# An antibody Fv against a viral tape measure chaperone

Our target was a viral tape measure chaperone: MINLKDIALDTKQIEVEYPGLEGFILQLNHISKNKSREILKASEKVTMKSGRPVSGMDDDKFNELFVEASISGWKGLTLAHLDNLMLLNLEGHDLSEEVPFSIDNGVMLMKNSAAFDEWINGIVFQIDSFRATKS

We began with this antibody Fv: VH: EVQLQQSGAELARPGASVKLSCKASGYTISFYFIQWVKQRPGQGLEWIGAILPVVDDTRYIQNFKGKATLTADKSSSTAYMQLSSLASEDSAVYYCARRSVKKRGRGFDYWGQGTSVTVSS VL: DIVMTQSPASLSMAIGEKVTIRCITSTDLDNNLNWYQQKPGEPPKLLISEASKRIPGVPSRFSSSGYGTDFVFTIENMLSEDVADYYCLQDDLDYSTFGGGTKLEIK

Structure prediction before any mutation:
Amino acid sequence: MINLKDIALDTKQIEVEYPGLEGFILQLNHISKNKSREILKASEKVTMKSGRPVSGMDDDKFNELFVEASISGWKGLTLAHLDNLMLLNLEGHDLSEEVPFSIDNGVMLMKNSAAFDEWINGIVFQIDSFRATKS
Amino acid sequence: EVQLQQSGAELARPGASVKLSCKASGYTISFYFIQWVKQRPGQGLEWIGAILPVVDDTRYIQNFKGKATLTADKSSSTAYMQLSSLASEDSAVYYCARRSVKKRGRGFDYWGQGTSVTVSS
Amino acid sequence: DIVMTQSPASLSMAIGEKVTIRCITSTDLDNNLNWYQQKPGEPPKLLISEASKRIPGVPSRFSSSGYGTDFVFTIENMLSEDVADYYCLQDDLDYSTFGGGTKLEIK
């Protein structure tokens, strides 16, 4: 008898090239419903009003946890690529210069590029994006 | 561009049910509450409830518990509201709108065009 | 239960006059109140978030202030295109509540 505890995966990772930005490759993780609940709970900011708890959201914490959960890393992200995704001051910089992955850099990209934000959300919640193709 | 496209007008008899849809485009609905709002002819706006699709969390005002049922399908980016046991007071325009899961008080920034429901006896 | 009292229920103003609409709440909302405009046959449109923050693209003649339980929405120099219904909404609780609305007309 198969016991799902023995074979279930919490998450799965894929390597994906960002569309239209050749060489920009990300390691993305599936975000489950349970992981989504963890992120929401950990980002909750509860305050008291007249003895009644009122919940809000810590936006900075939410963005950090989302990037931490969804992106394990990237490679090949150049300033030329970034210039297509967000506004940059490129004075004094070589366009071929690469930007390494970090949680902070990931959060900045999410906050300043609607295209990147929508793209990553469209992948990480869809379990089919993480399925291997059978041969 | 963010859009919320609602289903077409409904004509129903008392006691029937209808299911209204709200299809989102230009964004992924996971971390946005989809709000549902009722407006009877010549009347104000009345909040019904909301759903957060990423975790299927639903919220209803007491008057609509048992009347409205909210669901969402992330794969089709569509939220639904079913109204059951229709009566004449359910005749109204029904709007969907979105709100980010982030800070409260930011409001409902995008709205659907509304769906008219008419219950005739 | 929260009570949202919006006043006046209707208002007739001449072009160029100042419009003032109030929203009084039974519960301290901090700044978790927002304002909507609704023209006939259209969905509501968000104008003001977080009690005082104008949405990008909304004309500067629209403003709002307030904190806690007493909120004021103002239109300086009313124009004919401002004829609409206006609503406050509290978004501080696990549910939301609209004010009763204000119908604004040309005198």

H: and L: mark the binder's heavy and light chains, and unprefixed residues belong to the target. Numbering runs sequentially along each chain. Every structure and outcome here was predicted by a model, and none was verified by experiment.

The site combined a hydrophobic patch on helices (Leu40, Phe62, Phe66, Phe125), charged helical residues (Lys33, Asp59, Asp117, Glu118), and strands carrying Lys49, Arg52 and Ser55. Each variant was built on the running best, initially the starting Fv.

## The hydrophobic patch and its neighbours

With H:Tyr27Arg/H:Phe31Pro/H:Val54Gln, computed binding went down sharply. In CDR-H1, H:Phe31 had rested against all four patch residues, while H:Tyr27 only grazed Glu118. In CDR-H2, H:Val54 had touched Phe125. No reliable pose emerged, but removing an aromatic ring and making a valine polar plausibly left the patch poorly covered.

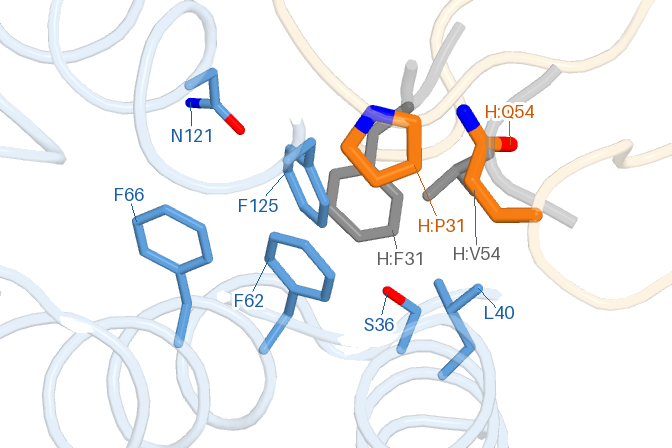
H:Phe31Pro/H:Val54Gln, with old side chains in gray, new ones in orange, and target residues including Leu40, Phe62, Phe66 and Phe125 in blue. Only one of the repeated predictions is pictured each time, with dashes for its possible hydrogen bonds; only those that persist from model to model count as bonds in the text.

H:Tyr27Val/H:Val54Met/H:Asp56Phe was predicted to bind more weakly. H:Asp56, in CDR-H2, had formed a salt bridge with Lys33, which phenylalanine cannot do, and methionine needed more room beside Phe125. The new contacts were uncertain, and no single substitution could be blamed.

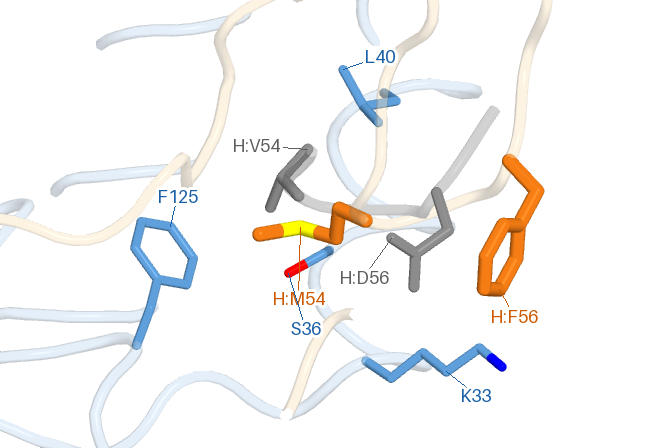
H:Val54Met/H:Asp56Phe beside Lys33, Ser36, Leu40 and Phe125.

H:Phe31Tyr alone made the modelled interaction weaker. Just one hydroxyl had been added to the ring that occupied the patch. The model could not place this variant reliably, but burying a polar group among hydrocarbons may have cost both space and hydration.

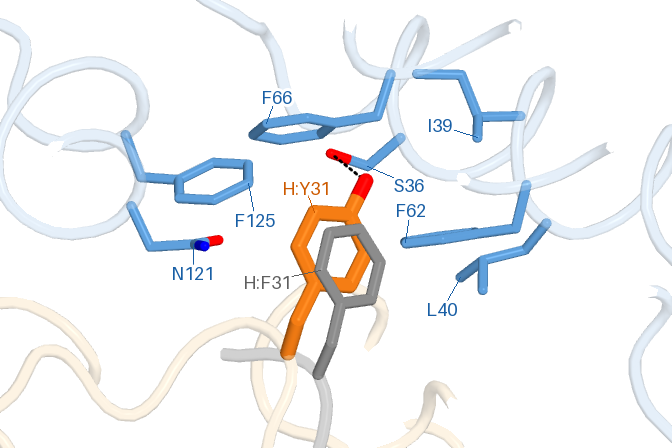
H:Phe31Tyr among Ile39, Leu40, Phe62, Phe66 and Phe125.

For H:Gly26Arg/H:Ser30Ile/L:Asp92Pro, computed binding went down. In CDR-H1, H:Gly26 had brushed Glu118 and H:Ser30 had lain against Phe125, while L:Asp92 in CDR-L3 had paired with Lys49. Without a trustworthy pose, crowding, altered loop shape and lost charge all remained possible causes.

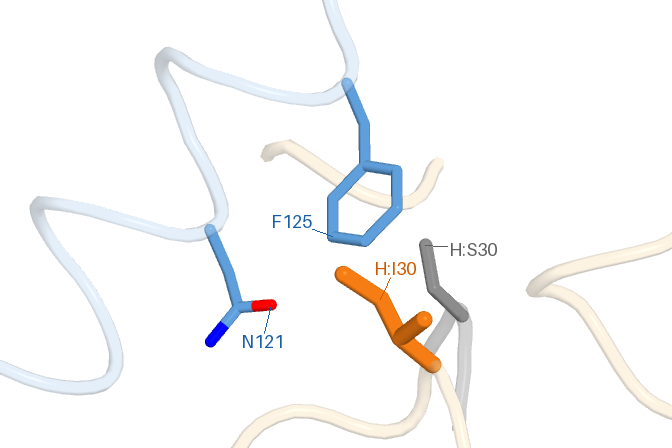
H:Ser30Ile beside Asn121 and Phe125.

The modelled interaction also got weaker with H:Thr28Leu/H:Phe31Ile/L:Leu93Ala. H:Thr28 had contacted Asn121 and hydrogen-bonded to Glu118 through its backbone, whereas L:Leu93 scarcely reached Arg52. The new arrangement was unresolved. Isoleucine is hydrophobic, but its short, branched shape may have been a poor replacement for a broad ring.

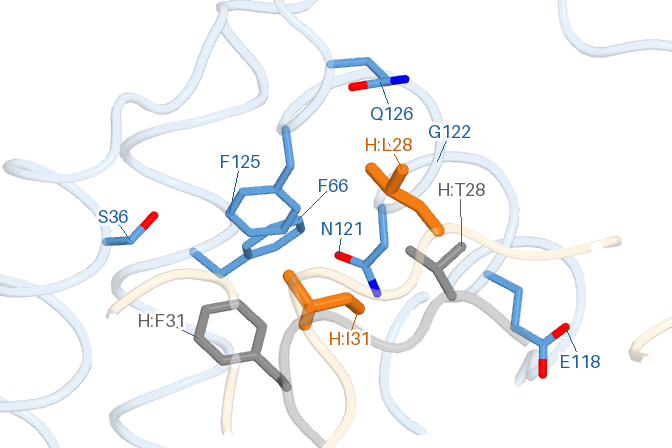
H:Thr28Leu/H:Phe31Ile with Phe66, Glu118, Asn121 and Phe125.

H:Ser30Pro/H:Leu52Ser/H:Lys102Gln lowered computed binding. The original residues had leaned on Phe125, Leu40 and Phe62 respectively, and H:Lys102, in CDR-H3, had also hydrogen-bonded to Asn63. No dependable pose followed. Proline may have distorted CDR-H1, and the other two replacements offered less hydrocarbon surface.

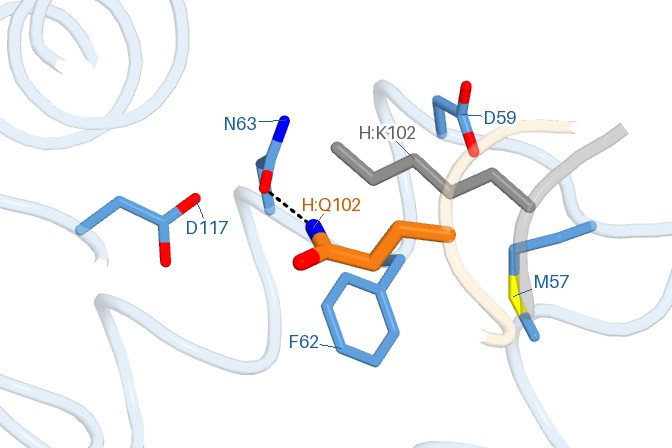
H:Lys102Gln with Asp59, Phe62, Asn63 and Asp117.

## The lysines at the edges

L:Asp28Tyr, in CDR-L1, was predicted to bind more weakly. The aspartate had hydrogen-bonded to Lys49 through its backbone, which tyrosine could in principle also do. With the new pose uncertain, the contacts did not explain the result, although negative charge near the lysine may have mattered.

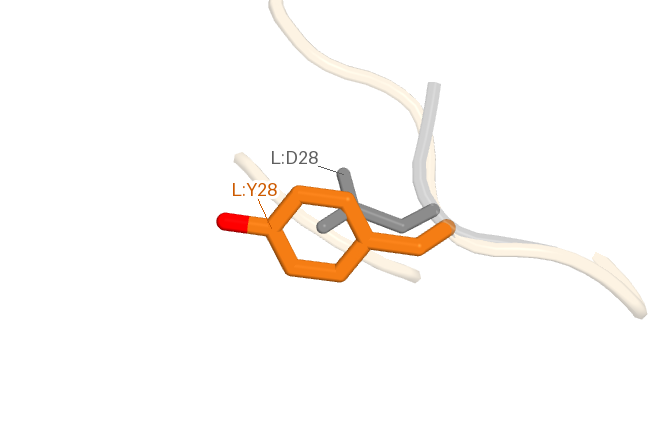
L:Asp28Tyr laid onto the earlier design's pose, with no target residue close enough to draw.

H:Tyr27Arg/L:Asp30Glu/L:Asp92Gln left computed binding about the same. H:Arg27 settled against Glu118, and L:Glu30 preserved its position's salt bridge to Lys49. L:Gln92 gave up the other bridge to that lysine and touched the target's Val54. Elsewhere, H:Tyr32 gained a hydrogen bond to Glu118, and H:Phe31 and H:Val54 reached Ser36. Either the gains offset the loss, or one acid was enough for Lys49. These substitutions were not kept.

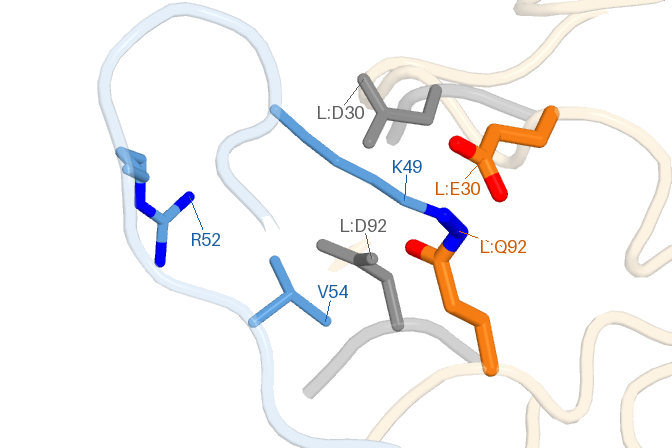
L:Asp30Glu/L:Asp92Gln with the target's Lys49, Arg52 and Val54.

With H:Asp56Trp, the modelled interaction got weaker. A large neutral ring replaced the acidic partner of Lys33. Its placement was unclear, but the missing salt bridge was a likely cause, perhaps compounded by bulk.

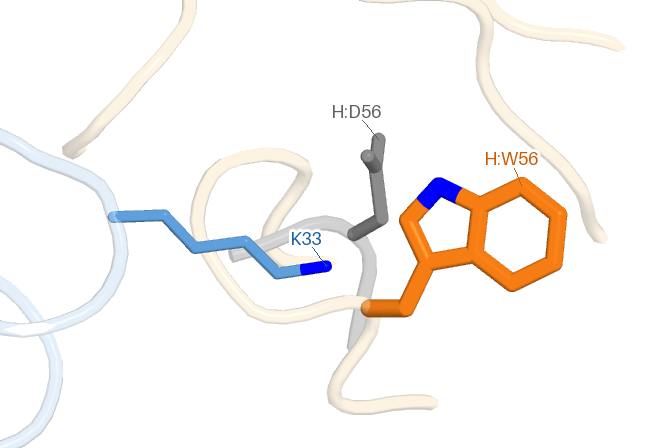
H:Asp56Trp beside Lys33.

## Asp59 and the helical face

Computed binding went down with H:Gly26Pro/H:Arg106Leu/L:Asp28Ser. Leucine could not reproduce the salt bridge from H:Arg106, in CDR-H3, to Asp59. The other substitutions replaced a flexible glycine near Glu118 and an acid near Lys49. The pose was unreliable, and any of the three could have contributed.

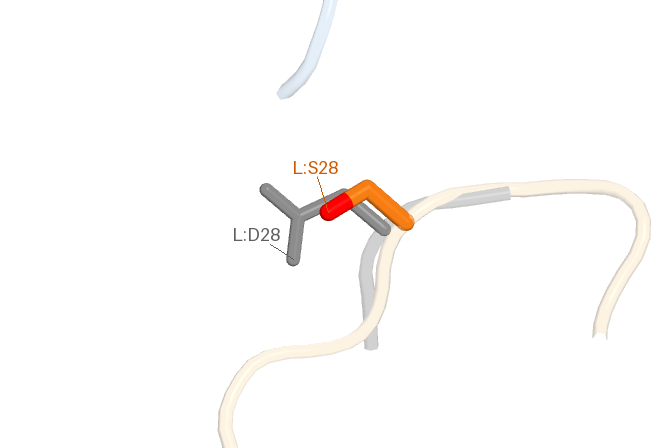
L:Asp28Ser superimposed on the earlier design's pose, with no target residue near enough to show.

H:Phe31Asn was predicted to bind far more weakly. Although the model settled on no clear pose, a small polar amide presumably could not replace the ring's contacts across the patch. That fitted the milder loss with tyrosine, which at least retained the ring.

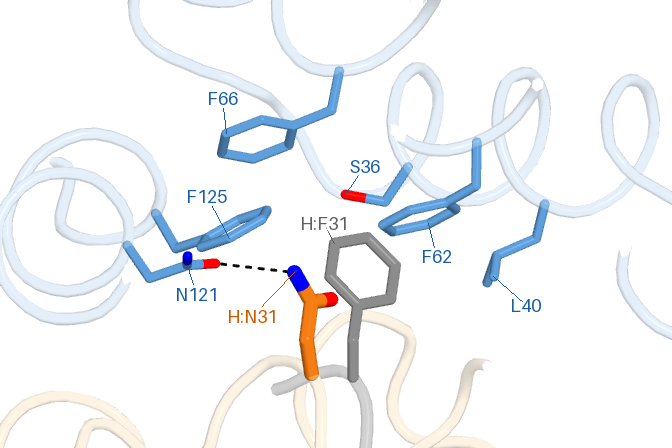
H:Phe31Asn among Leu40, Phe62, Phe66 and Phe125.

With H:Asp56His/H:Arg104Ser/L:Asp94Glu, computed binding went up sharply. In CDR-H3, H:Arg104 had hydrogen-bonded to the backbone of Ser55. Serine instead bonded to Asp59 through both its backbone and its hydroxyl, perhaps because a short side chain let the loop sit closer. H:Val101 gained contact with Met57, and H:Phe31 and H:Val54 with Ser36.

Meanwhile, H:His56 only grazed Lys33, L:Asp92 lost its hold on Lys49, and L:Glu94 brushed Ser55 as lightly as aspartate had. All three substitutions were carried into the new running best.

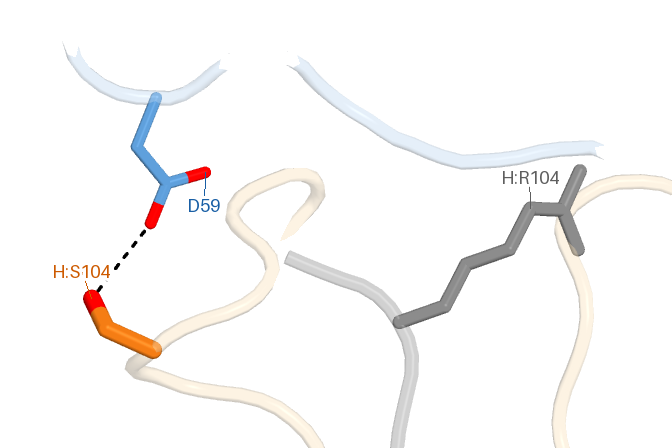
H:Arg104Ser beside Asp59, with the old binder laid onto the new pose.

## The polar rim

H:Thr28Phe/H:Leu52Ile/L:Tyr95Phe made the modelled interaction weaker than the new running best's. H:Phe28 extended the contact with Asn121 to Gly122 and Gln126, H:Ile52 still met Leu40, and H:Lys74 gained a hydrogen bond to the backbone of Phe125. However, removing the hydroxyl of L:Tyr95 in CDR-L3 eliminated a hydrogen bond to Arg52. That loss may have outweighed the added contacts, and the variant was dropped.

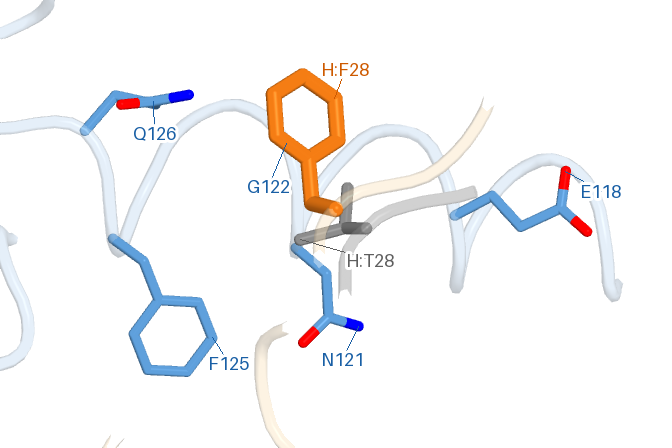
H:Thr28Phe with Glu118, Asn121, Gly122, Phe125 and Gln126.

H:His56Asp was predicted to bind more tightly. Restoring aspartate turned a glancing contact with Lys33 back into a salt bridge, and this became the running best. A preference for negative charge here also fitted the phenylalanine and tryptophan variants. The earlier large gain had apparently come despite histidine.

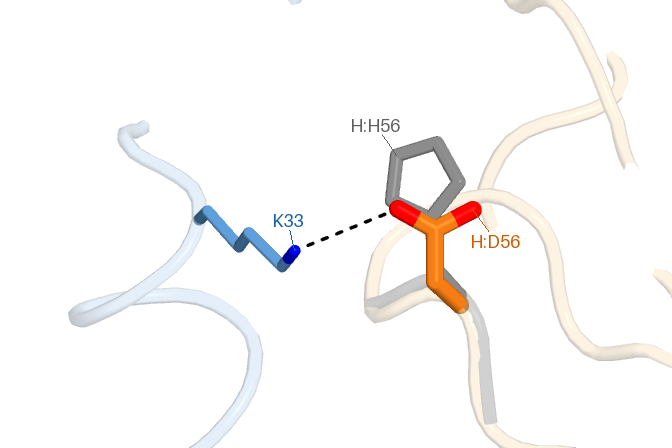
H:His56Asp beside Lys33.

After L:Glu94Asp, computed binding was essentially unchanged. Neither acid held a steady target contact, and the running best kept glutamate. This variant differed from the start only by H:Arg104Ser, which pointed to serine as the source of the large gain.

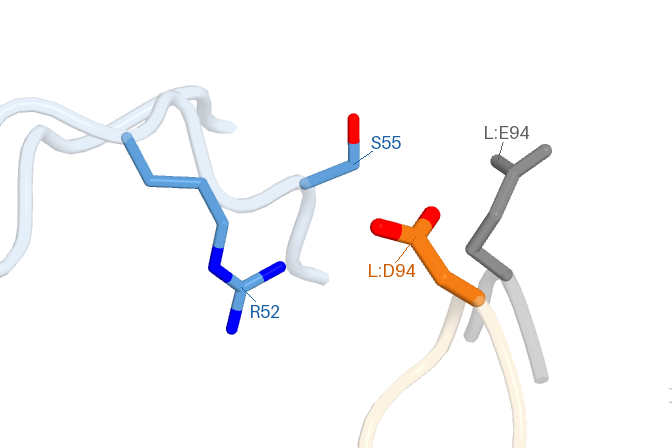
L:Glu94Asp with Arg52 and Ser55.

## The whole interface

The best design overall carried H:Arg104Ser/L:Asp94Glu. It had a confidently modelled interface and was predicted to bind far more tightly than the start.

Its sequence was: VH: EVQLQQSGAELARPGASVKLSCKASGYTISFYFIQWVKQRPGQGLEWIGAILPVVDDTRYIQNFKGKATLTADKSSSTAYMQLSSLASEDSAVYYCARRSVKKSGRGFDYWGQGTSVTVSS VL: DIVMTQSPASLSMAIGEKVTIRCITSTDLDNNLNWYQQKPGEPPKLLISEASKRIPGVPSRFSSSGYGTDFVFTIENMLSEDVADYYCLQDDLEYSTFGGGTKLEIK

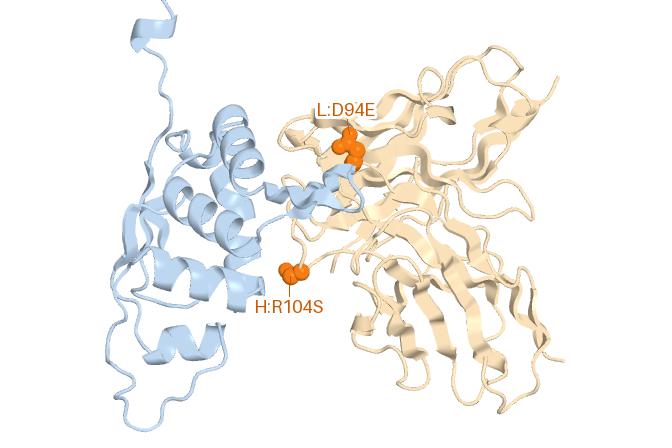
The final complex, with the target in pale blue, the binder in pale orange, and the H:Arg104Ser/L:Asp94Glu side chains as orange spheres.

So what did this target want? The predictions favored H:Phe31 on the hydrophobic patch, flanked in the final model by H:Ser30, H:Val54, H:Val55 and H:Val101. Around it, they favored a small hydrogen-bonding residue, H:Ser104, facing Asp59, and an acid, H:Asp56, facing Lys33. H:Thr28 bonded to Glu118, H:Lys102 engaged Asn63 and Asp117, and L:Asp30 paired with Lys49, though none of these three was varied alone. Either acid served at L:94.

The predictions argued against adding polarity to H:Phe31 or removing its ring, and against replacing H:Asp56 or L:Asp28 with aromatic residues. Every variant that introduced a loop proline also fared worse, but always alongside other substitutions.